The target was the DUF4224 domain-containing protein from Comamonadaceae: MDITLSAAELFAITGYQRPGDQLAELHLQGFHRARRSRVTGQVILERAHYDAICAGARSVNVPRLRPSLRAVA

The starting binder was a nanobody, numbered sequentially along its chain: EVQLVESGGGLVQPGGSLRLSCAASGFRNFRGLQIGWVRRAPGKGEELVARLAILADITSYADSVKGRFTISADISKNTAYLQMNSLRVEDTAVYYCARTVYDDSSGLLGDLYWGQGTLVTVSS

A model of the two together, with the target as the first chain:
């Protein structure tokens, strides 16, 4: 069992291979505990954190931010 | 540019079925998205009725639609679906497909993008 997400999973989630772009995208998606390894520079996203974020949507009773339609400039 | 385009709405009698589609384009990462269906009935606020984390294959449903609605996605078509069965008059709403996020630090759901919506009317 992998404690962190694989490179393939990170690419699937973010659409990027460069670690800086991956991290920015993960933070946008709510994975604020994602970080870069100080040794390898690669993104670390713990599977428990990923699973918790994904499972958080199973409860539709979670308070919502006020939704807005995004205008495309 | 990213887009979400809903379709499949219409007029249907109580007890009927509809399948809504949400065509996504411009995303680098469709299979990594979390997609939700949000509905807005006249005079009511927004209700998230279904959500799917596509890659994880984790779904959630509002109690008001559990057992009647099913969210799914076809990654090869960059399209998400909402199958709505056993429709009731109270399901009448504009349905929006949204790219959702869950912020576990605040415990709040948010939306990054919404489509323009598709109207579902359930009436005799």
């Amino acid at each position: 069992m992998d404690i962190t997400l694989s490179a393939a999973e990170l690419f699937a989630i973010t659409g990027y291979q460069r670690p800086g772009d991956q991290l920015a995208e993960l933070h946008l998606q709510g994975f604020h505990r994602a970080r870069r390894s100080r040794v390898t520079g690669q993104v670390i996203l713990e599977r428990a954190h990923y699973d918790a974020i994904c499972a958080g949507a199973r409860s539709v009773n979670v308070p919502r931010l006020r939704p807005s339609l995004r205008a495309v400039a | 540019e990213v887009q979400l385009v809903e379709s499949g709405g219409g007029l249907v009698q109580p007890g009927g079925s509809l399948r809504l589609s949400c065509a996504a384009s411009g995303f680098r990462n469709f299979r990594g998205l979390q997609i939700g269906w949000v509905r807005r009935a006249p005079g009511k606020g927004e209700e998230l009725v279904a959500r799917l984390a596509i890659l994880a294959d984790i779904t959630s449903y509002a109690d008001s639609v559990k057992g009647r609605f099913t969210i799914s996605a076809d990654i090869s078509k960059n399209t998400a679906y909402l199958q709505m069965n056993s429709l009731r008059v109270e399901d009448t709403a504009v349905y929006y497909c949204a790219r959702t996020v869950y912020d576990d630090s605040s415990g709040l759901l948010g939306d990054l993008y919404w489509g323009q919506g598709t109207l579902v009317t359930v009436s005799s």

Every structure, gain, loss and neutral effect described here was computed rather than measured.

The first step, D104Y/S105R in the binder's CDR3, was expected to leave binding about as it was. Tyr104 lay against the target's His32 and Ile53, as the aspartate had, but gave up a hydrogen bond to the target's His49. Binder position 105 touched His32 as either serine or arginine. This patch appeared to tolerate larger side chains without rewarding this pair, and the starting design remained the parent.

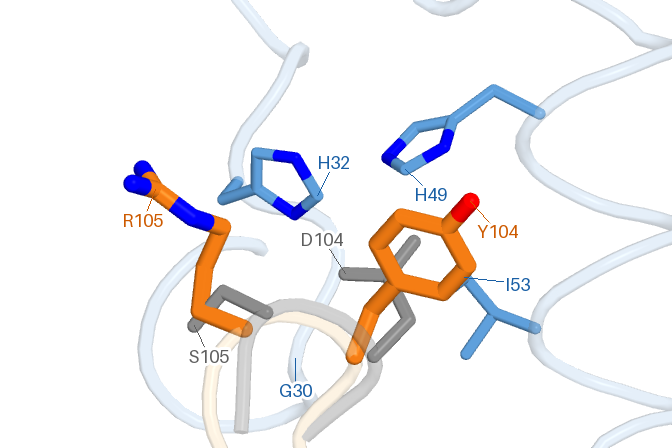
D104Y/S105R, with old side chains in gray, new ones in orange, and target Gly30, His32, His49 and Ile53 in blue. Each close-up shows one of several predicted models, with close polar atoms joined by dashes; the discussion ignores those that don't recur across predictions.

V101S, also in CDR3, was predicted to be a neutral change. The smaller, polar serine still rested on the target's Gln29. Elsewhere, binder Arg31, Asp104 and Leu109 lost their packing on target Ala12, Ile53 and Val62, respectively, at no evident cost. The replacement was not kept.

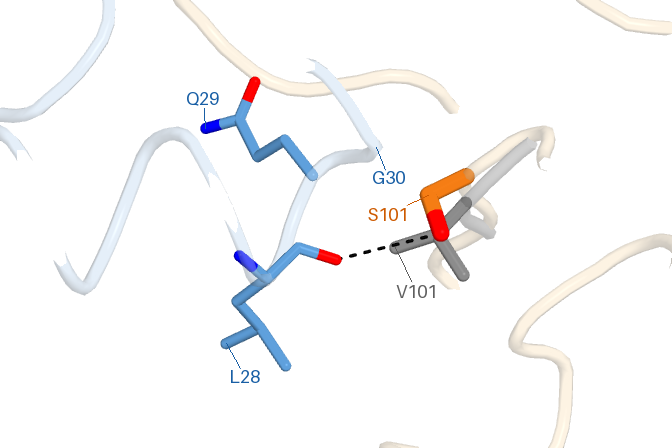
V101S beside target Leu28, Gln29 and Gly30.

For N29Y/G107W, the computed binding verdict was unfavorable, and the pair was dropped. In the parent, CDR1 Asn29 hydrogen-bonded to the target's Glu25 and Ile13 backbone and lay against its Thr14, while CDR3 Gly107 had no consistent partner. The variant could not be placed reliably on the target. Losing the asparagine's polar contacts was a plausible cause, but this step could not separate the replacements.

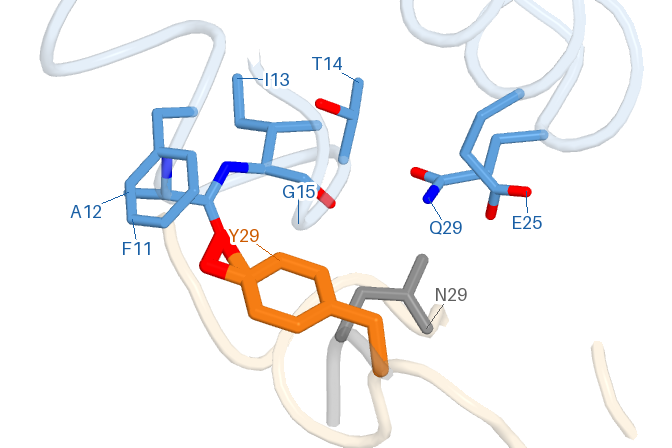
N29Y among target Phe11 to Gly15, Glu25 and Gln29.

The modeled complex suggested that L109Y, in CDR3, tightened binding greatly, and it became the parent. Leu109 had packed on target Ala57 and Val62 and paired its backbone with those of Pro63 and Leu65. Tyr109 retained the Val62 and Leu65 contacts. Binder Asp63 gained a hydrogen bond to target Asn61, while binder Arg31 and Arg51 came away from target Ala12 and Ala57. A broad aromatic ring may have suited this target loop, but the contacts did not explain so large a gain.

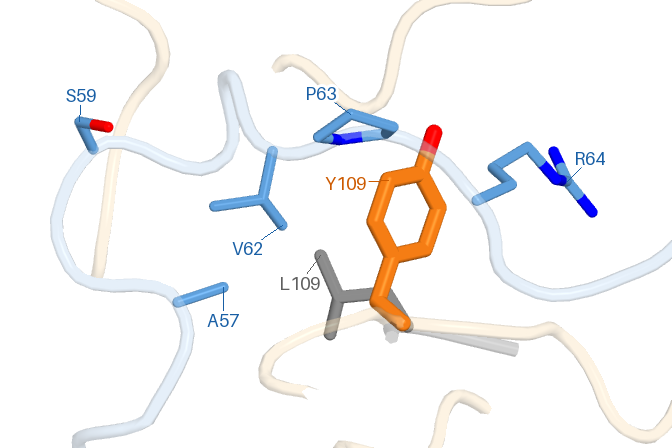
L109Y with target Ala57, Ser59, Val62, Pro63 and Arg64.

With R28A in CDR1, the binder was predicted to bind worse, so arginine stayed. Alanine still touched the target's Tyr16 but could not reproduce the hydrogen bond from Arg28 to the target's Gly15 backbone. The position seemed to benefit from a long side chain able to donate a hydrogen bond.

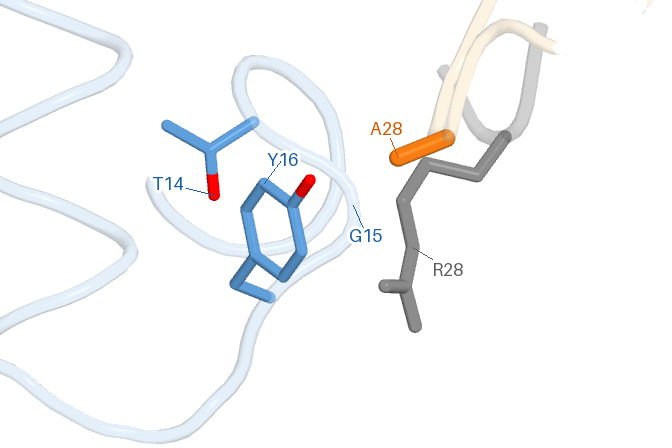
R28A next to target Thr14, Gly15 and Tyr16.

D104Y alone was expected to make little difference to binding and was not carried forward. In this parent, Asp104 packed only on the target's Ile53, and tyrosine did the same, so the added ring found no new partner. Binder Arg31 regained its contact with target Ala12 without apparent benefit.

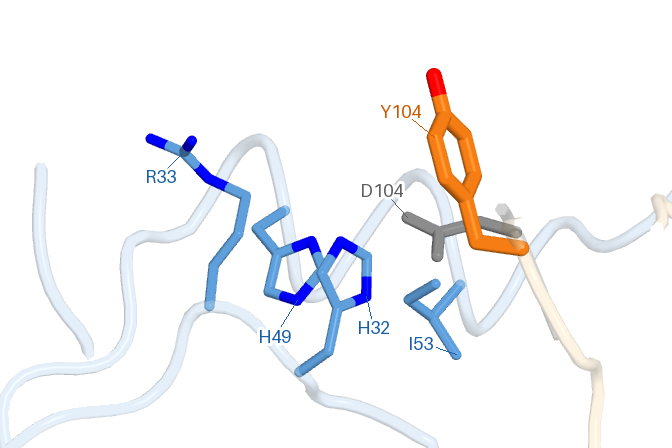
D104Y near target His32, Arg33, His49 and Ile53.

D104W/D111I, both in CDR3, gave what was predicted to be a better binder, and it became the parent. Trp104 extended the aspartate's contact with target Ile53 to His32 and Arg58, and its backbone hydrogen-bonded to Arg58. Binder position 111 exchanged a salt bridge with target Arg64 for nonpolar packing on target Leu65.

The pose also shifted. On the binder's framework, Val38 met target Leu65, and Leu48 moved from target Val60 to Pro63. Binder Arg31 returned to target Ala12, while binder Asp63 and Tyr102 left target Asn61 and Ala57. Greater burial of nonpolar surface probably helped, though neither replacement could be credited alone.

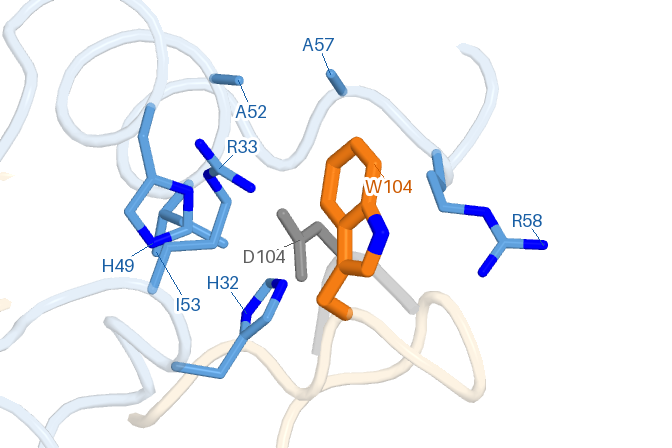
D104W with target residues including His32, Ile53, Ala57 and Arg58.

For R99A, the computed verdict on binding was strongly unfavorable. Arg99, at the base of CDR3, had formed a salt bridge with Glu25 on a target helix. Alanine offered neither the charge nor the reach, and no dependable binding mode emerged. The ion pair appeared to be an anchor, and arginine was retained.

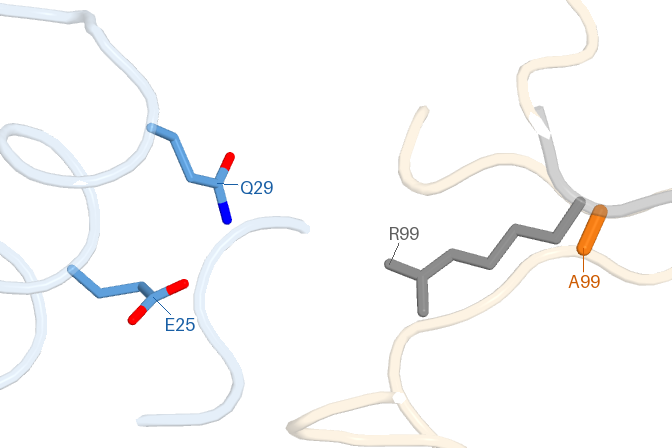
R99A opposite target Glu25 and Gln29.

Modeling suggested that Y102T, in CDR3, loosened binding greatly relative to the parent, and it was discarded. Tyr102 had lain across target Ile53, Gly56 and Arg58 and hydrogen-bonded to the backbone of Gly56, Arg58 and Ser59. Threonine reached only Ile53, through packing and a bond to its backbone. Binder Trp104 also lost target Arg58, and binder Arg51 lost target Pro63. New contacts from binder Arg51 and Tyr109 to the target's Ala55 to Ala57 stretch did not compensate, suggesting that the tyrosine helped hold this loop in place.

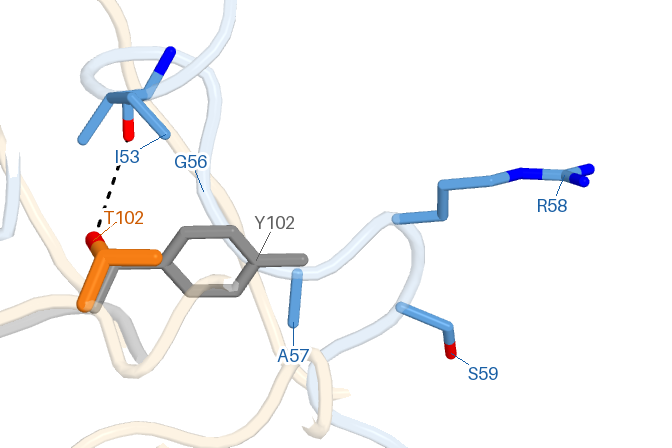
Y102T beside target Ile53 and Gly56 to Ser59.

Once D103S/G110V was made in CDR3, predicted binding was far worse, and the parent stood. Binder Asp103 had rested against target Arg66 in a salt bridge, whereas binder Gly110 only grazed target Leu69. The variant's position on the target was uncertain. Loss of the charge, or crowding and backbone strain from replacing glycine with a branched residue, could each have contributed.

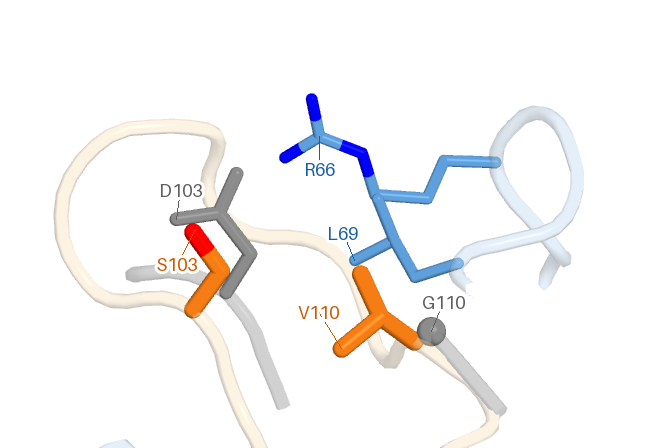
D103S/G110V overlaid on the parent's pose, with target Arg66 and Leu69.

D103R was expected to weaken binding sharply and was not kept. It put a positive side chain where the binder's aspartate had paired with the target's Arg66. Repulsion between the arginines was a reasonable inference, although the variant yielded no trustworthy complex in which to check it.

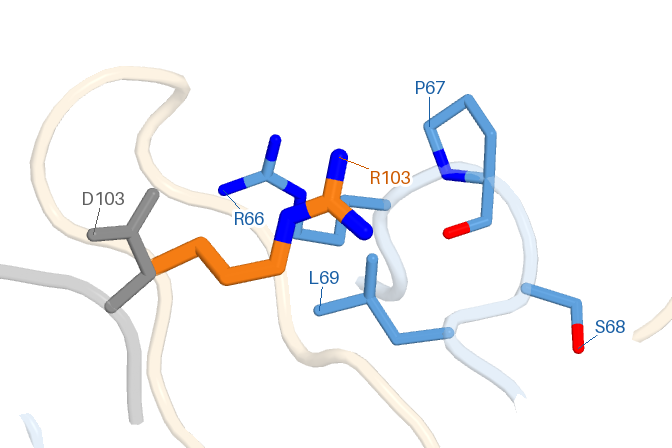
D103R overlaid on the parent's pose, with target Arg66 to Leu69.

L108Y, in CDR3, was probably neutral for binding, according to the prediction. Leucine had packed on target Arg64 and Arg66, and tyrosine added Leu65 and Pro67. Binder Asp63 and Lys66 picked up target Val62 and the Asn61 backbone, while binder Leu48 lost target Leu65. The wider footprint brought no clear advantage, and leucine stayed.

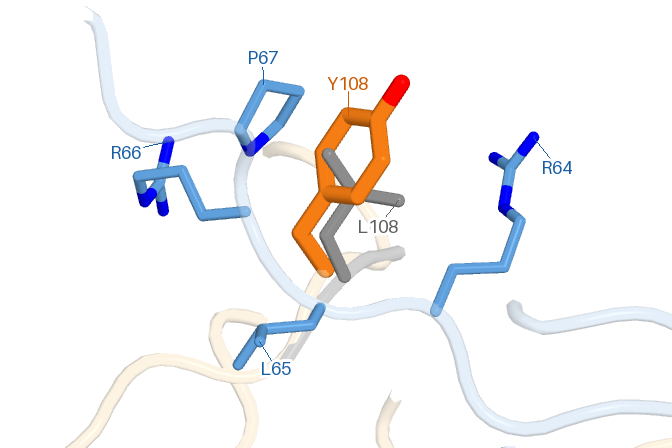
L108Y along target Arg64, Leu65, Arg66 and Pro67.

On R51W, in CDR2, the predicted binding verdict was very unfavorable, and the parent was unchanged. Arg51 had hydrogen-bonded to the backbone of target Cys54, near the end of a helix, and leaned on target Pro63. Tryptophan packed on target Cys54 and Ala57 without that bond. Binder Tyr102 also lost its hold on target Gly56 and its bond to the Arg58 backbone, so the rigid indole may have disturbed the neighboring polar network.

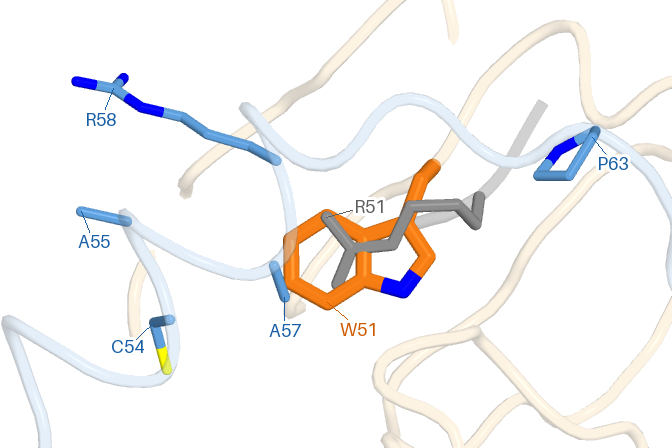
R51W with target Cys54, Ala55, Ala57, Arg58 and Pro63.

The modeled complex indicated that L108Q loosened binding, and it was set aside. Glutamine touched the same target residues as leucine, Arg64 and Arg66, though binder Tyr102 lost its bond to the target's Gly56 backbone. Since tyrosine had been tolerated here, the position seemed to prefer a nonpolar or aromatic surface, perhaps to cover the aliphatic parts of those arginines.

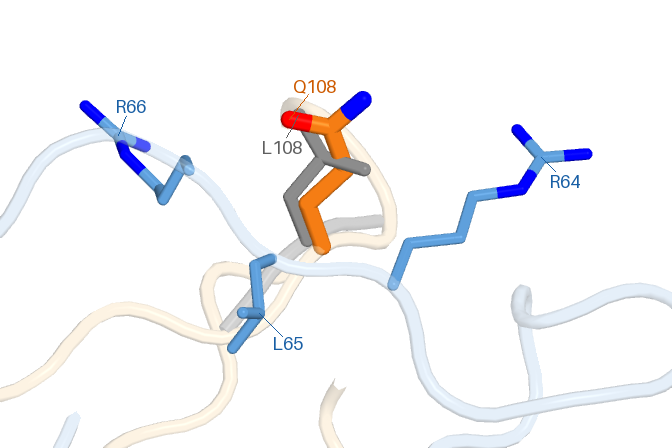
L108Q against target Arg64, Leu65 and Arg66.

With Y102L, the binder was predicted to hold the target less well, and tyrosine was kept. Leucine preserved the packing on target Ile53 and Gly56 but lost Arg58 and the hydrogen bonds to that loop. The backbone of binder Gly107 also lost its bond to target Ser59. The penalty was milder than with threonine, suggesting that hydrophobic bulk did part of the tyrosine's job and that its length and hydrogen bonding did the rest.

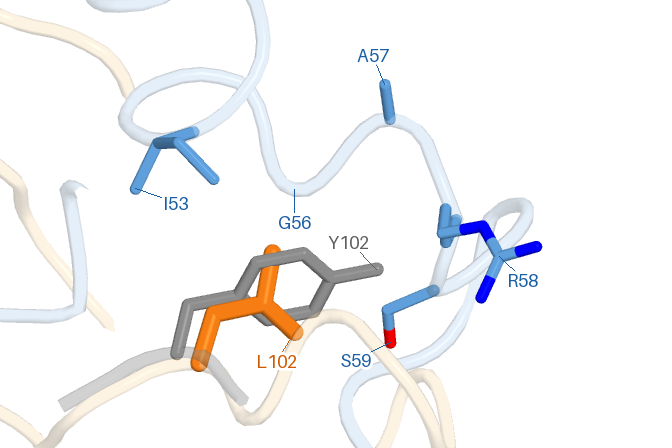
Y102L near target Ile53 and Gly56 to Ser59.

L112N, late in CDR3, was expected to weaken binding and was not adopted. Leu112 had made a hydrophobic contact with Leu28 on a target helix, whereas asparagine found no lasting partner. The salt bridge from binder Asp103 to target Arg66 also disappeared. Although similar in size to leucine, the polar side chain was probably a poor match for this nonpolar spot.

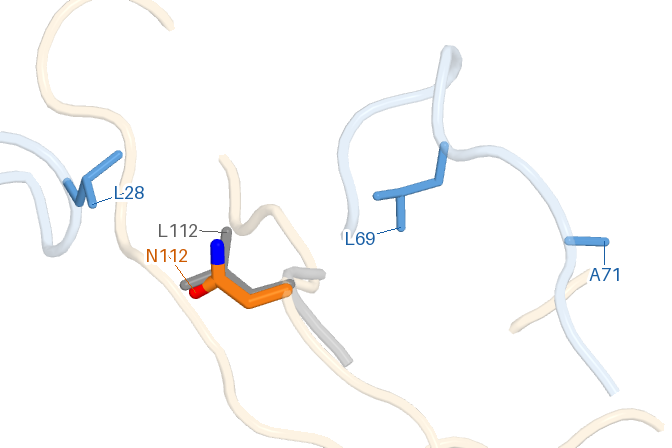
L112N with target Leu28, Leu69 and Ala71.

V101Y was computed to give a better binder and became the parent. Tyr101 kept the valine's packing on target Gln29 and added a hydrogen bond to target Arg66, while binder Gln34 gained one to the Gln29 backbone. Serine had been neutral here, so the benefit plausibly came from carrying a hydroxyl on a long ring. Binder Asp103 lost its salt bridge with Arg66 but remained in contact, which suggested that the bridge was dispensable in this setting.

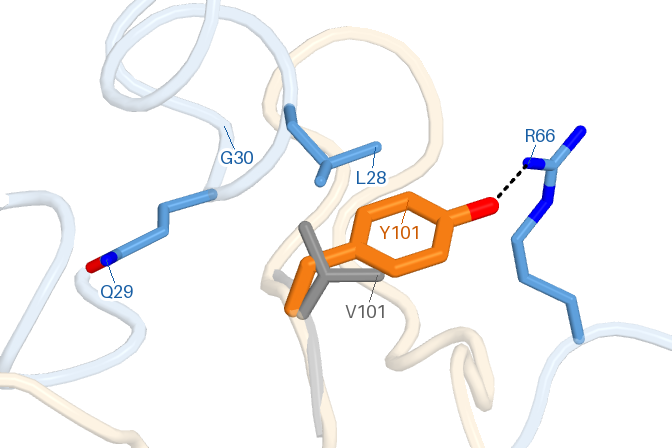
V101Y beside target Leu28, Gln29, Gly30 and Arg66.

For N29Y on its own, the modeled binding verdict was strongly unfavorable, and asparagine stayed. Tyrosine settled against target Phe11, Ala12 and Gly15, giving up the bonds to Glu25 and the Ile13 backbone and the packing on Thr14. New contacts from binder Leu55 and Trp104 to target Ala12 and Ala52 did not offset this. The site appeared to need the small amide's hydrogen bonds more than extra surface.

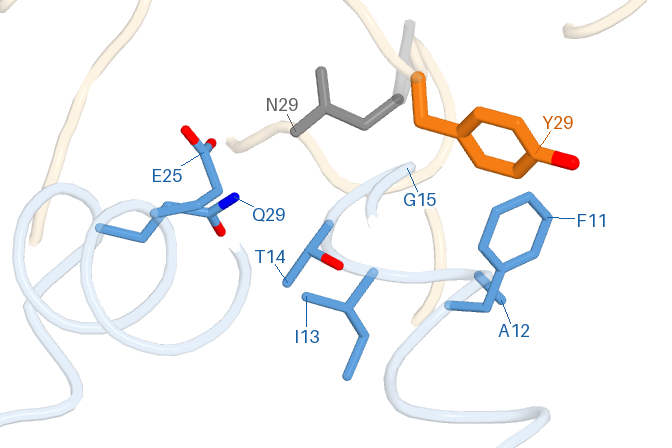
N29Y with target Phe11 to Gly15, Glu25 and Gln29.

Modeling suggested that N29L loosened binding greatly, and it was not kept. Leucine is close to asparagine in size, but its side chain could not hydrogen-bond to target Glu25 or Ile13, and the variant found no convincing placement. Together with the tyrosine result, this pointed to lost polar contacts rather than bulk alone.

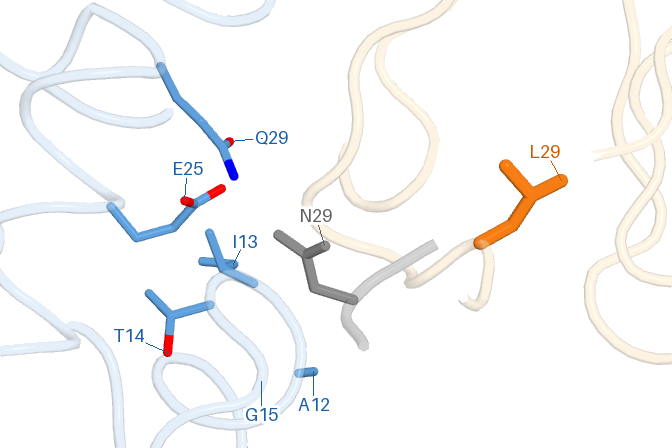
N29L overlaid on the parent's pose, with target Ala12 to Gly15, Glu25 and Gln29.

The best design of the series carried V101Y/D104W/L109Y/D111I and was predicted to bind far better than the start, with a confidently modeled interface: EVQLVESGGGLVQPGGSLRLSCAASGFRNFRGLQIGWVRRAPGKGEELVARLAILADITSYADSVKGRFTISADISKNTAYLQMNSLRVEDTAVYYCARTYYDWSSGLYGILYWGQGTLVTVSS

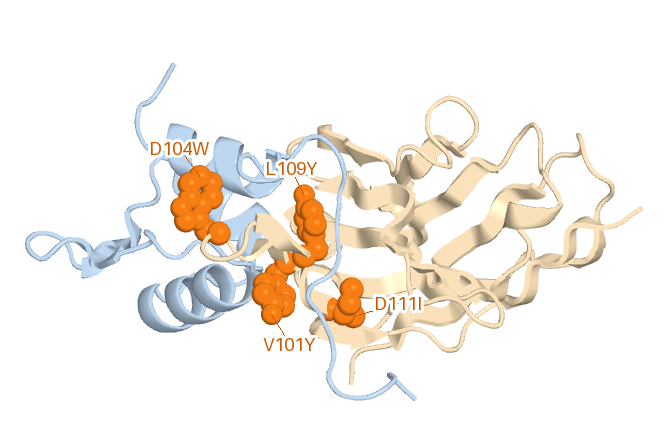
The whole final complex, with the target in pale blue, the binder in pale orange and the V101Y/D104W/L109Y/D111I side chains as orange spheres.

Overall, the predictions favored a binder that combined precise polar anchors with an aromatic-rich CDR3. The anchors were Arg99 and Asn29 at the target's Glu25, along with Asn29, Arg28 and Arg51 at the target backbone of Ile13, Gly15 and Cys54. Among the binder's aromatics, Tyr102 held the target's Gly56 to Ser59 loop, Tyr109 ran along its Pro63 to Arg66 stretch, and Tyr101 linked its Gln29 and Arg66. Binder Trp104 and Ile111 were favored as a pair, covering target His32, Ile53, Arg58 and Leu65. Leucine suited binder position 112, opposite target Leu28, and either leucine or tyrosine suited position 108.

The predictions argued against stripping hydrogen-bonding groups from the anchors or trading them for bulk, shortening binder Tyr102, putting polar amides at binder positions 108 or 112, and facing target Arg66 with a positive charge at binder position 103.